Scientist: Start with the target. It is a bacterial P-II family nitrogen regulator, one of the signalling proteins that help cells match their metabolism to their nitrogen supply, and the chain here may be only one domain of it.
Target sequence: MKEIIAYIKPHKLSDVTLALQKVEGLRGISVSEVKGFGRREGQEHACKIDSLLDFAPYARIEIFCNDDLADKLISIVNEVAYTGIRGDGKIYVLNVQQAIKIGKGAINA
The binder is a nanobody, numbered straight along the chain rather than by an antibody scheme.
Starting nanobody: EVQLVESGGGVVQPGGSLRLSCVASRIIVSENRMAWYRQTPGNQRDWLATILSDGFEFYADSVKGRFTVSRDNAKNTVYLQMNSLRPEDTALYYCRDSTNNYWGQGTLVTVSS

A model of the two together, with the target as the first chain:
Amino acid sequence: MKEIIAYIKPHKLSDVTLALQKVEGLRGISVSEVKGFGRREGQEHACKIDSLLDFAPYARIEIFCNDDLADKLISIVNEVAYTGIRGDGKIYVLNVQQAIKIGKGAINA
Amino acid sequence: EVQLVESGGGVVQPGGSLRLSCVASRIIVSENRMAWYRQTPGNQRDWLATILSDGFEFYADSVKGRFTVSRDNAKNTVYLQMNSLRPEDTALYYCRDSTNNYWGQGTLVTVSS
């Protein structure tokens, strides 16, 4: 089992979720709004505020999936969220060590 | 060298149809993620449609139901069938090999009444 975590530009969320929903075997998607800290290299006057409170908005997508589905889901997110402009986001893929359904001793993913 | 050559652009009336072609050389379209994008002046390139190596197709919400991506593996060609065209579909249309990040030069589509 894989966990896919994607941080994407918020205006791409609708297109990404619509594309993901078409994938057979996808059981669910979790979405949250987050703010990320970023600093442009070499740009000293981009903002009057020199604090870490200048966060950019991102959409965070979380998917748990079977190993054989992960590459397809990653490809969809990567393609659909792309704009070619700085700050398109990132995708993290993690192995799920254990998944437990509450009230049962074994998982059925 | 890898080349992607788009063709089939032109001037069409609203409600009309066009089929764009993207002929690839030195890559195999059936082994790569192949996509269509469009760009208007002063704006970033917008993703429209992608076909994966296994034949899975997915579309931007703005073109779903009107545009269809397909390929002909024998001709090493990717297509974009565009139906029910609107003035806002006027743009330069690009073919992309998203696996290897190669772009075509684009073909212009103008939808005018």
């Amino acid at each position: 089992m894989k966990e896919i975590i994607a941080y994407i530009k918020p205006h791409k969320l609708s297109d990404v979720t619509l594309a993901l929903q078409k994938v057979e075997g996808l059981r669910g998607i979790s979405v949250s709004e987050v703010k990320g800290f970023g600093r442009r290299e070499g740009q000293e006057h981009a903002c009057k505020i020199d604090s870490l409170l200048d966060f950019a908005p991102y959409a965070r997508i979380e998917i748990f999936c079977n190993d054989d589905l992960a590459d397809k889901l990653i490809s969809i997110v990567n393609e659909v969220a792309y704009t070619g402009i700085r700050g398109d986001g990132k995708i993290y893929v993690l192995n799920v060590q254990q998944a437990i359904k509450i009230g049962k001793g074994a998982i059925n993913a | 060298e890898v080349q992607l050559v788009e063709s089939g652009g032109g001037v069409v009336q609203p409600g009309g149809s066009l089929r764009l072609s993207c002929v690839a050389s030195r890559i195999i379209v059936s082994e790569n993620r192949m996509a269509w994008y469009r760009q208007t002046p002063g704006n970033q390139r917008d993703w429209l449609a992608t076909i994966l190596s296994d034949g899975f197709e997915f579309y931007a919400d703005s073109v779903k139901g009107r545009f269809t991506v397909s390929r002909d593996n024998a001709k090493n060609t990717v297509y974009l069938q565009m139906n029910s065209l609107r003035p806002e579909d006027t743009a330069l249309y690009y073919c992309r090999d998203s696996t290897n990040n190669y772009w075509g030069q684009g073909t212009l589509v103008t939808v005018s009444s």
What does the site look like?

Colleague: It is mostly helical. One stretch offers H11, K12, D15, L18, A19 and K22, and another offers K72, S75, I76, E79 and V80. Loop residues V23, Y82, T83 and I85 complete it. So there is a greasy patch around A19, I76 and V80, with positive charge at K22 and K72 and negative charge at D15 and E79.

Scientist: And how does the nanobody sit on it?

Colleague: In the model, F58 in CDR2 covers the greasy patch, F56 lies against K22, V23 and I76, and D54 forms a salt bridge with K72. The binder's R33 and R96 both pair with the target's E79, which S98 and Y37 also hydrogen-bond. Nothing we discuss has been tested at the bench: the structures and the outcomes alike are computed.

Scientist: First candidate: F58K, in CDR2. True or false: relative to the parent sequence, it would favor binding to the target.

Colleague: False; it is predicted to disfavor binding, by a wide margin. F58 packs on A19, I76, E79 and V80. With lysine, the model finds no pose it can trust, so there are no new contacts to read. A likely reason is that a charged side chain suits this greasy patch poorly. The parent sequence stays as it was.

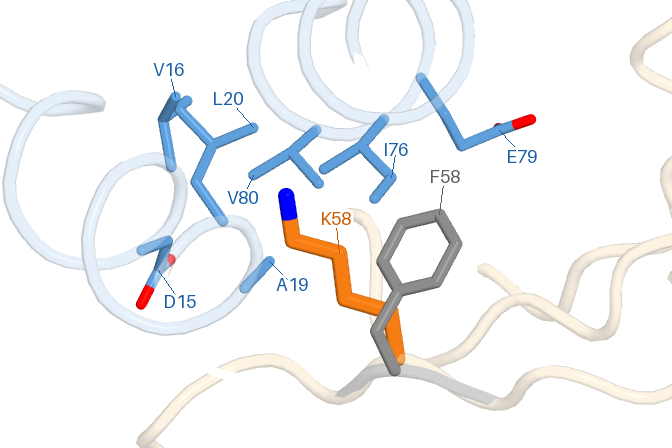
Close-up of F58K laid onto the earlier pose, with the old side chain gray, the new one orange, and target residues D15, V16, A19, L20, I76, E79 and V80 blue. In every panel, a dashed line is a polar contact in that particular model; the text counts only contacts that most of the models share.

Scientist: Next, a double swap, F58I/R96W, touching CDR2 and CDR3. Would it be considered an affinity-maturing change?

Colleague: No, it is predicted to erode affinity severely. F58 covers the greasy patch, while R96 pairs with the target's E79 and packs on Y82. The model reaches no reliable pose for the double swap. Tryptophan cannot replace arginine's charge opposite E79, which may contribute, but the two swaps can't be separated. Neither is kept.

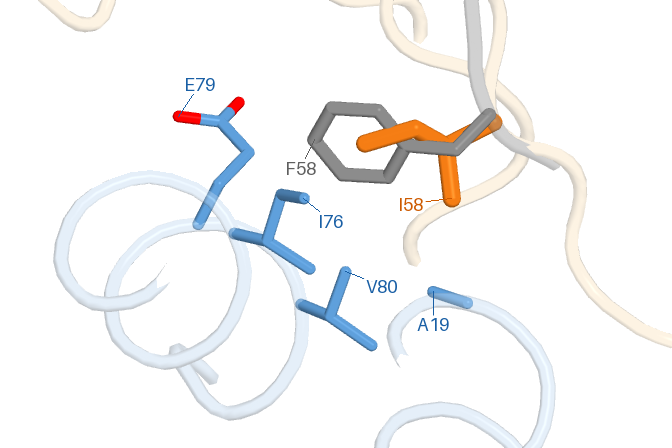
Close-up of F58I, with target residues A19, I76, E79 and V80.

Scientist: Another pair, T50I/R96G. Does this candidate gain or lose affinity compared with the parent sequence?

Colleague: It loses affinity, and the predicted loss is large. T50 packs on E79, the same target residue that R96 holds by a salt bridge. Isoleucine gives up threonine's hydroxyl and glycine gives up the arginine side chain, so E79 probably loses polar partners. The modelled complex is too uncertain to show what replaces them, or which swap matters more. The parent sequence is unchanged.

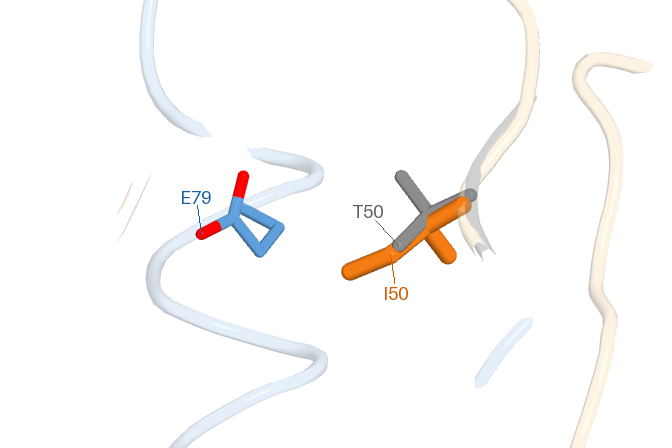
Close-up of T50I, with target residue E79.

Scientist: S98Y, in CDR3. I need a binder at least as good as the parent sequence. Does it clear that bar?

Colleague: No, it is predicted to fall far short. S98 is small and hydrogen-bonds with the target's E79. Tyrosine also has a hydroxyl, but it is much bulkier, and the likeliest problem is size. No dependable pose emerges, so that stays an inference. The swap is dropped.

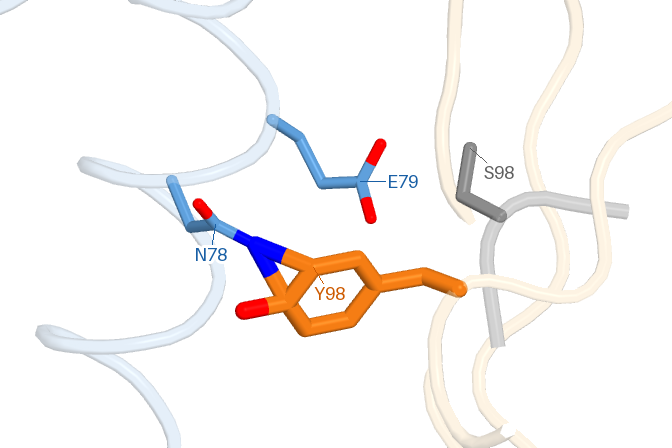
Close-up of S98Y, with target residues N78 and E79.

Scientist: L52P, back in CDR2. Does it disrupt the binder's association with the target?

Colleague: Yes, association is predicted to be badly disrupted. L52 packs on the target's S75. Proline is shorter and more rigid, so it may neither reach as far nor let the loop keep its shape. The prediction gives no firm placement for it, and L52 remains.

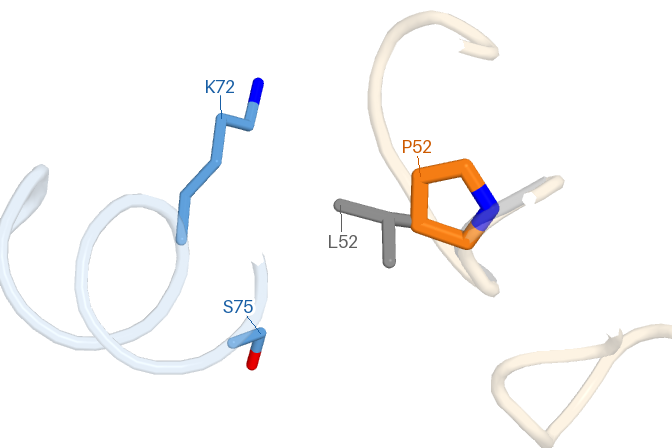
Close-up of L52P laid onto the earlier pose, with target residues K72 and S75.

Scientist: The neighboring position, then: S53P. Tell me plainly whether it helps or harms binding.

Colleague: It helps, by a clear step in the predictions. The contacts don't say why: neither S53 nor P53 keeps a steady contact with the target. Proline could be stiffening the loop, but that is only a possibility. S53P is carried forward, so the parent sequence now has P53.

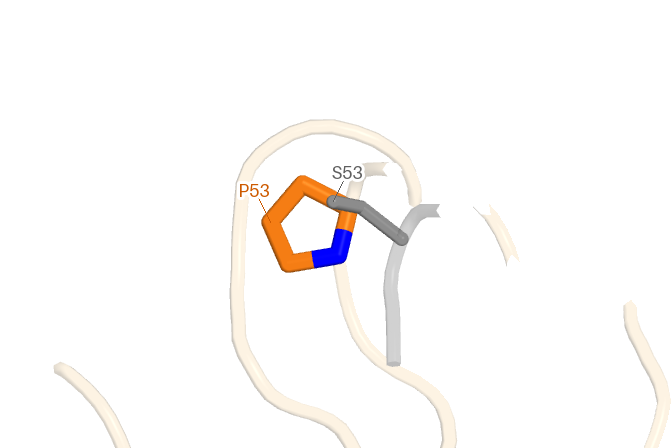
Close-up of S53P, where no target residue is close enough to be drawn.

Scientist: On that background, T50D/F58L. True or false: it would favor binding.

Colleague: False; the pair is predicted to disfavor binding strongly. T50 packs on E79, and F58 still covers A19, I76, E79 and V80. Aspartate puts a negative charge near the target's own negative E79, a plausible source of repulsion. Leucine is at least greasy, but with both swaps present and no credible pose, its share is unknown. Both are discarded.

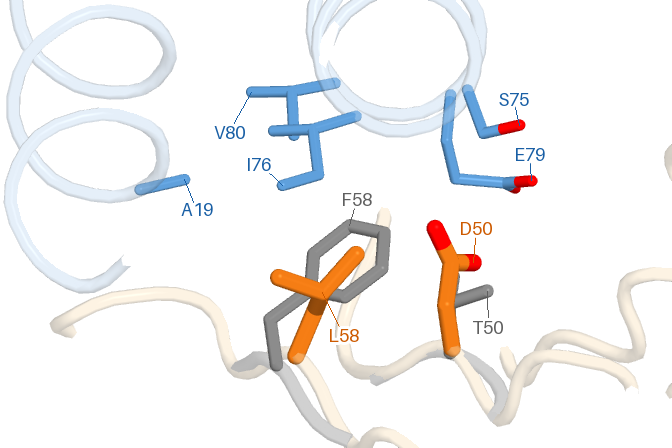
Close-up of F58L and T50D laid onto the earlier pose, with target residues A19, S75, I76, E79 and V80.

Scientist: F58W keeps an aromatic ring at 58. Would it be considered an affinity-maturing change?

Colleague: No, it is predicted to erode affinity, though less drastically than the last pair. This time there is a pose to read, and it has shifted. W58 packs only on I76, R33 trades its salt bridge with E79 for one with D71, and W47 no longer packs on V80. Tryptophan is probably too large to settle where phenylalanine did. F58 stays.

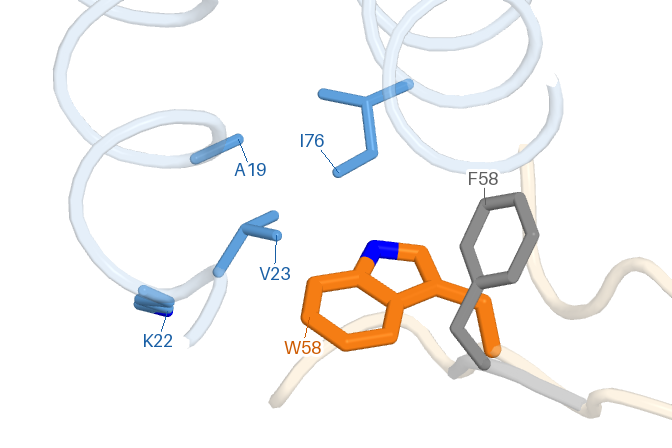
Close-up of F58W, with the old binder laid onto the new pose and target residues A19, K22, V23 and I76.

Scientist: D54N is a subtle one, nearly the same size. Does it gain or lose affinity?

Colleague: It loses affinity, and heavily, by prediction. D54 forms a salt bridge with the target's K72. Asparagine is neutral, so it cannot, and that lost charge pairing is the natural suspect. The model offers no convincing pose to confirm it. D54 is retained.

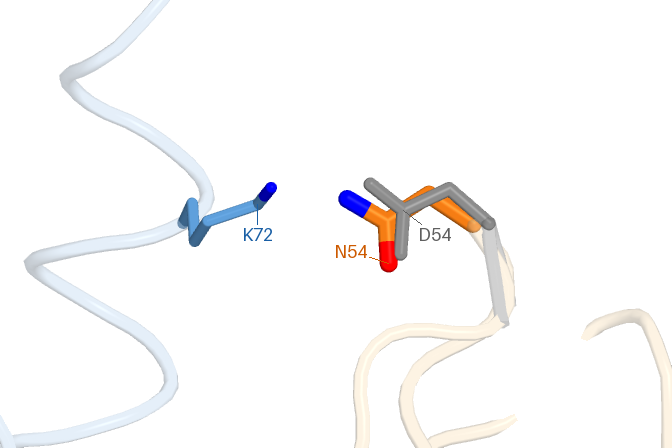
Close-up of D54N laid onto the earlier pose, with target residue K72.

Scientist: R33I/F56V, one swap in CDR1 and one in CDR2. Does this candidate at least equal the parent sequence?

Colleague: No, it is expected to fall a long way short. R33 packs on S75 and pairs with E79, while F56 packs on V23, K72 and I76. Valine is much smaller than phenylalanine, so F56's contacts may be poorly replaced, but R33 changes too and the blame can't be assigned. The pose is again unreliable, and both swaps are left out.

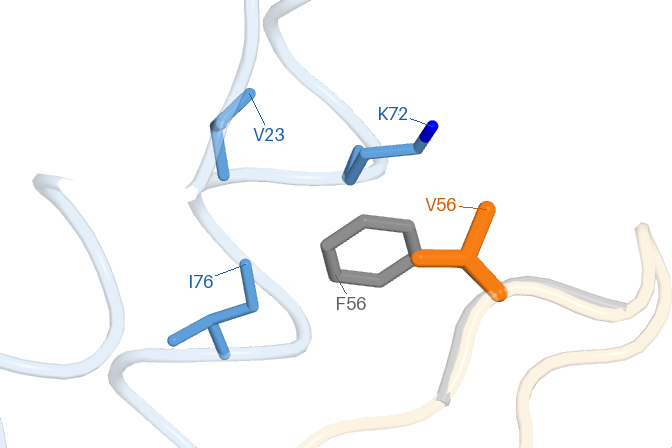
Close-up of F56V laid onto the earlier pose, with target residues V23, K72 and I76.

Scientist: L52G. Does it disrupt association with the target?

Colleague: Yes, severely, according to the predictions. L52 packs on S75, and glycine has no side chain to do that. The missing bulk is the simplest explanation, though no trustworthy pose backs it up. L52 stays.

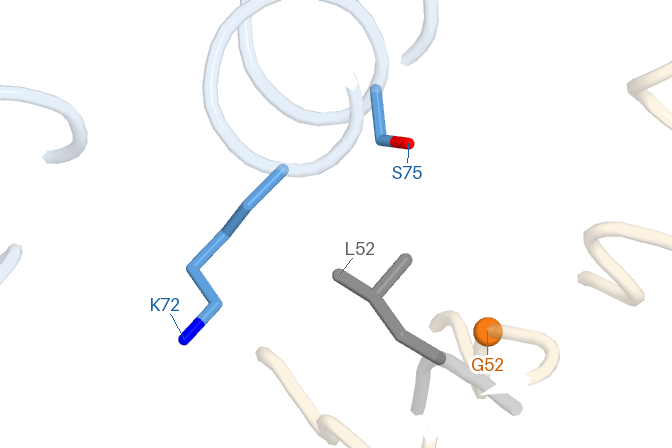
Close-up of L52G, with target residues K72 and S75.

Scientist: Now F56L by itself. Does it help or harm?

Colleague: It harms, and the predicted drop is large. F56 packs on V23, K72 and I76. Leucine is greasy too, but it lacks the flat aromatic ring, which seems to be what this spot needs. With no settled pose, that remains an inference. F56 is kept.

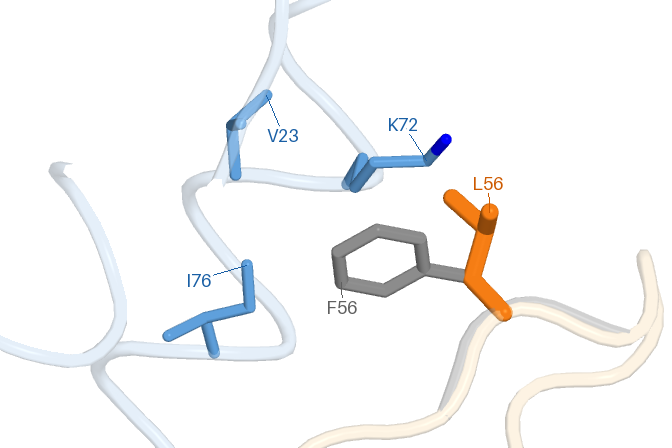
Close-up of F56L laid onto the earlier pose, with target residues V23, K72 and I76.

Scientist: F58K returns, this time with P53 in place. True or false: it would now favor binding.

Colleague: False; it is again predicted to disfavor binding by a wide margin. The greasy contacts of F58 are the same as before, and lysine's charge is still the likely mismatch. The changed background doesn't rescue it, and the model still can't place the complex with confidence. F58 remains.

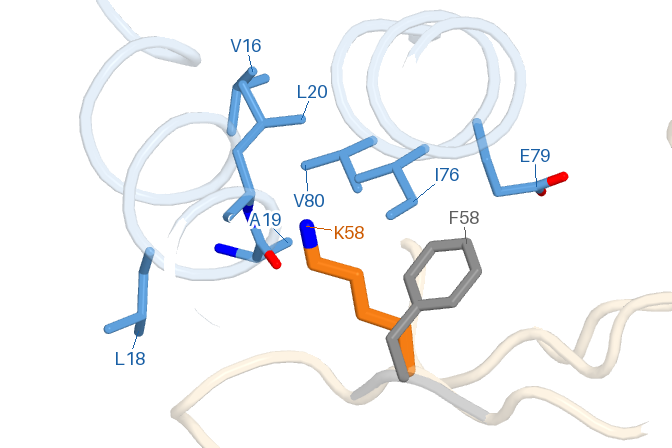
Close-up of F58K laid onto the earlier pose, with target residues V16, L18, A19, L20, I76, E79 and V80.

Scientist: F58P. Would that be an affinity-maturing change?

Colleague: No, it is predicted to erode affinity, by a plain rather than a drastic amount. P58 holds no steady contact with the target, so the patch loses its cover, probably because proline is too small and rigid. The pose shifts: R33 moves from E79 to D71, and F56 lets go of V23. D61 gains a salt bridge with K22, but that evidently doesn't compensate. The parent sequence stands.

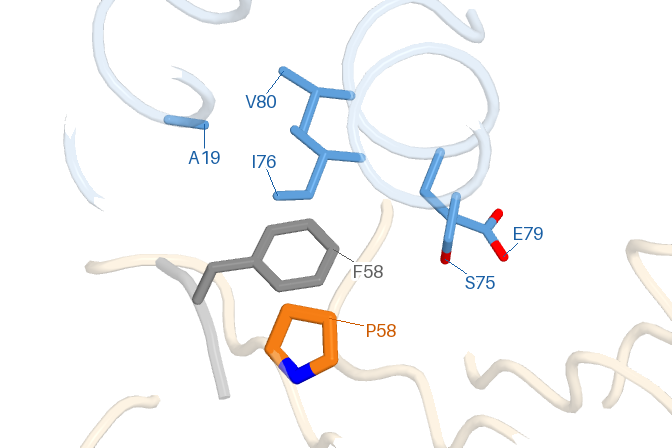
Close-up of F58P, with target residues A19, S75, I76, E79 and V80.

Scientist: F58M, with a long, flexible, greasy side chain. Does it gain or lose affinity?

Colleague: It gains affinity, and the predicted gain is large. M58 packs on the same four residues as F58: A19, I76, E79 and V80. Nearby, R33 now packs on E79 and K64 on L18. Methionine's flexibility may let it fit the patch better, but the contacts alone don't account for so big a gain. F58M joins S53P in the parent sequence.

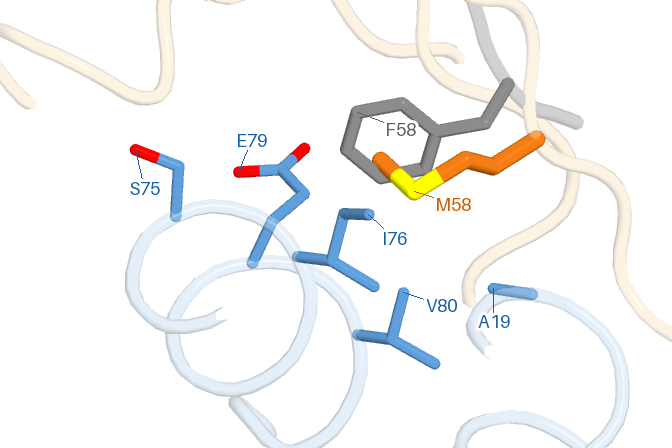
Close-up of F58M, with target residues A19, S75, I76, E79 and V80.

Scientist: L52M, then. Is it at least as good as the parent sequence?

Colleague: Yes, it is predicted to match it, no more. In this background L52 only grazes I76, whereas M52 packs on S75. Against that, D61 stops packing on L18. Both side chains are greasy and similar in size, which fits a level result. With nothing gained, L52 is kept.

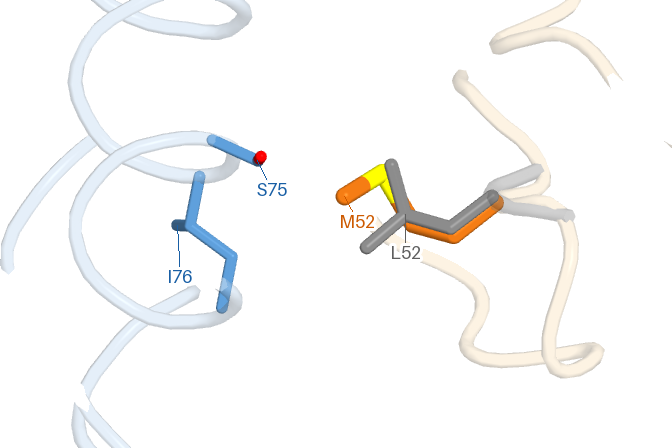
Close-up of L52M, with target residues S75 and I76.

Scientist: And R33L/N101D, in CDR1 and CDR3. Does the pair disrupt association?

Colleague: No, association is predicted to be promoted, by a clear margin. L33 still packs on E79 but cannot form R33's salt bridge. R96 now makes one with E79 instead, which may cover the loss. N101 had only a slight contact with Y82, and D101 has no steady one. D61 and K64 stop packing on L18, while Y37 packs on Y82 and L52 on K72. The swaps come together, so neither earns the credit alone. Both are carried forward.

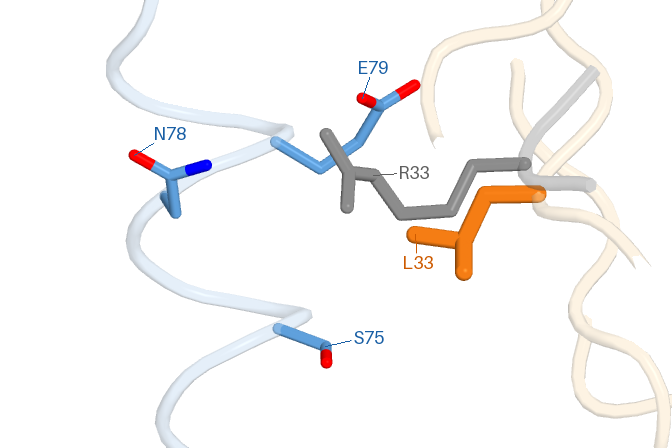
Close-up of R33L, with target residues S75, N78 and E79.

Scientist: Where does that leave the sequence?

Colleague: That was the last candidate, and this is the best of them. It carries R33L, S53P, F58M and N101D, and is predicted to bind far better than the starting nanobody.
Final nanobody: EVQLVESGGGVVQPGGSLRLSCVASRIIVSENLMAWYRQTPGNQRDWLATILPDGFEMYADSVKGRFTVSRDNAKNTVYLQMNSLRPEDTALYYCRDSTNDYWGQGTLVTVSS

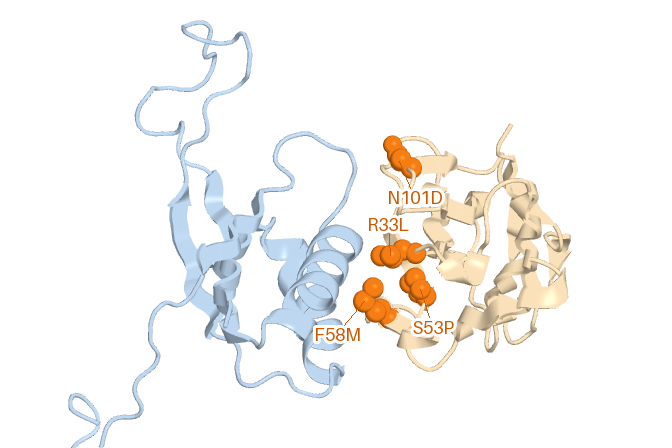
The whole final complex, target pale blue and binder pale orange, with the side chains that differ from the start shown as orange spheres.

Scientist: So what does this target want from a binder?

Colleague: The predictions favor a greasy side chain at 58, over A19, I76 and V80. Methionine does best and phenylalanine is serviceable. Avoid lysine, tryptophan and proline. Isoleucine and leucine failed only alongside other swaps, so they remain open.

Scientist: And the rest of CDR2?

Colleague: Keep an aromatic at 56, against V23, K72 and I76, since leucine alone is predicted to fail. Keep a negative charge at 54 for K72, because neutral asparagine does badly. At 52, leucine and methionine look interchangeable, while glycine and proline don't work. Proline at 53 is favored, for reasons the contacts don't show.

Scientist: What about E79?

Colleague: Give it polar or positive partners. In the final model, T50 and S98 hydrogen-bond with it and R96 pairs with its charge. Keep 98 small, as tyrosine is predicted to fail. Keeping T50 and R96 is the cautious choice, though their replacements were tried only in combinations. At 33, a positive charge seems dispensable: leucine is accepted alongside N101D, while isoleucine failed alongside F56V, so that lesson is tentative.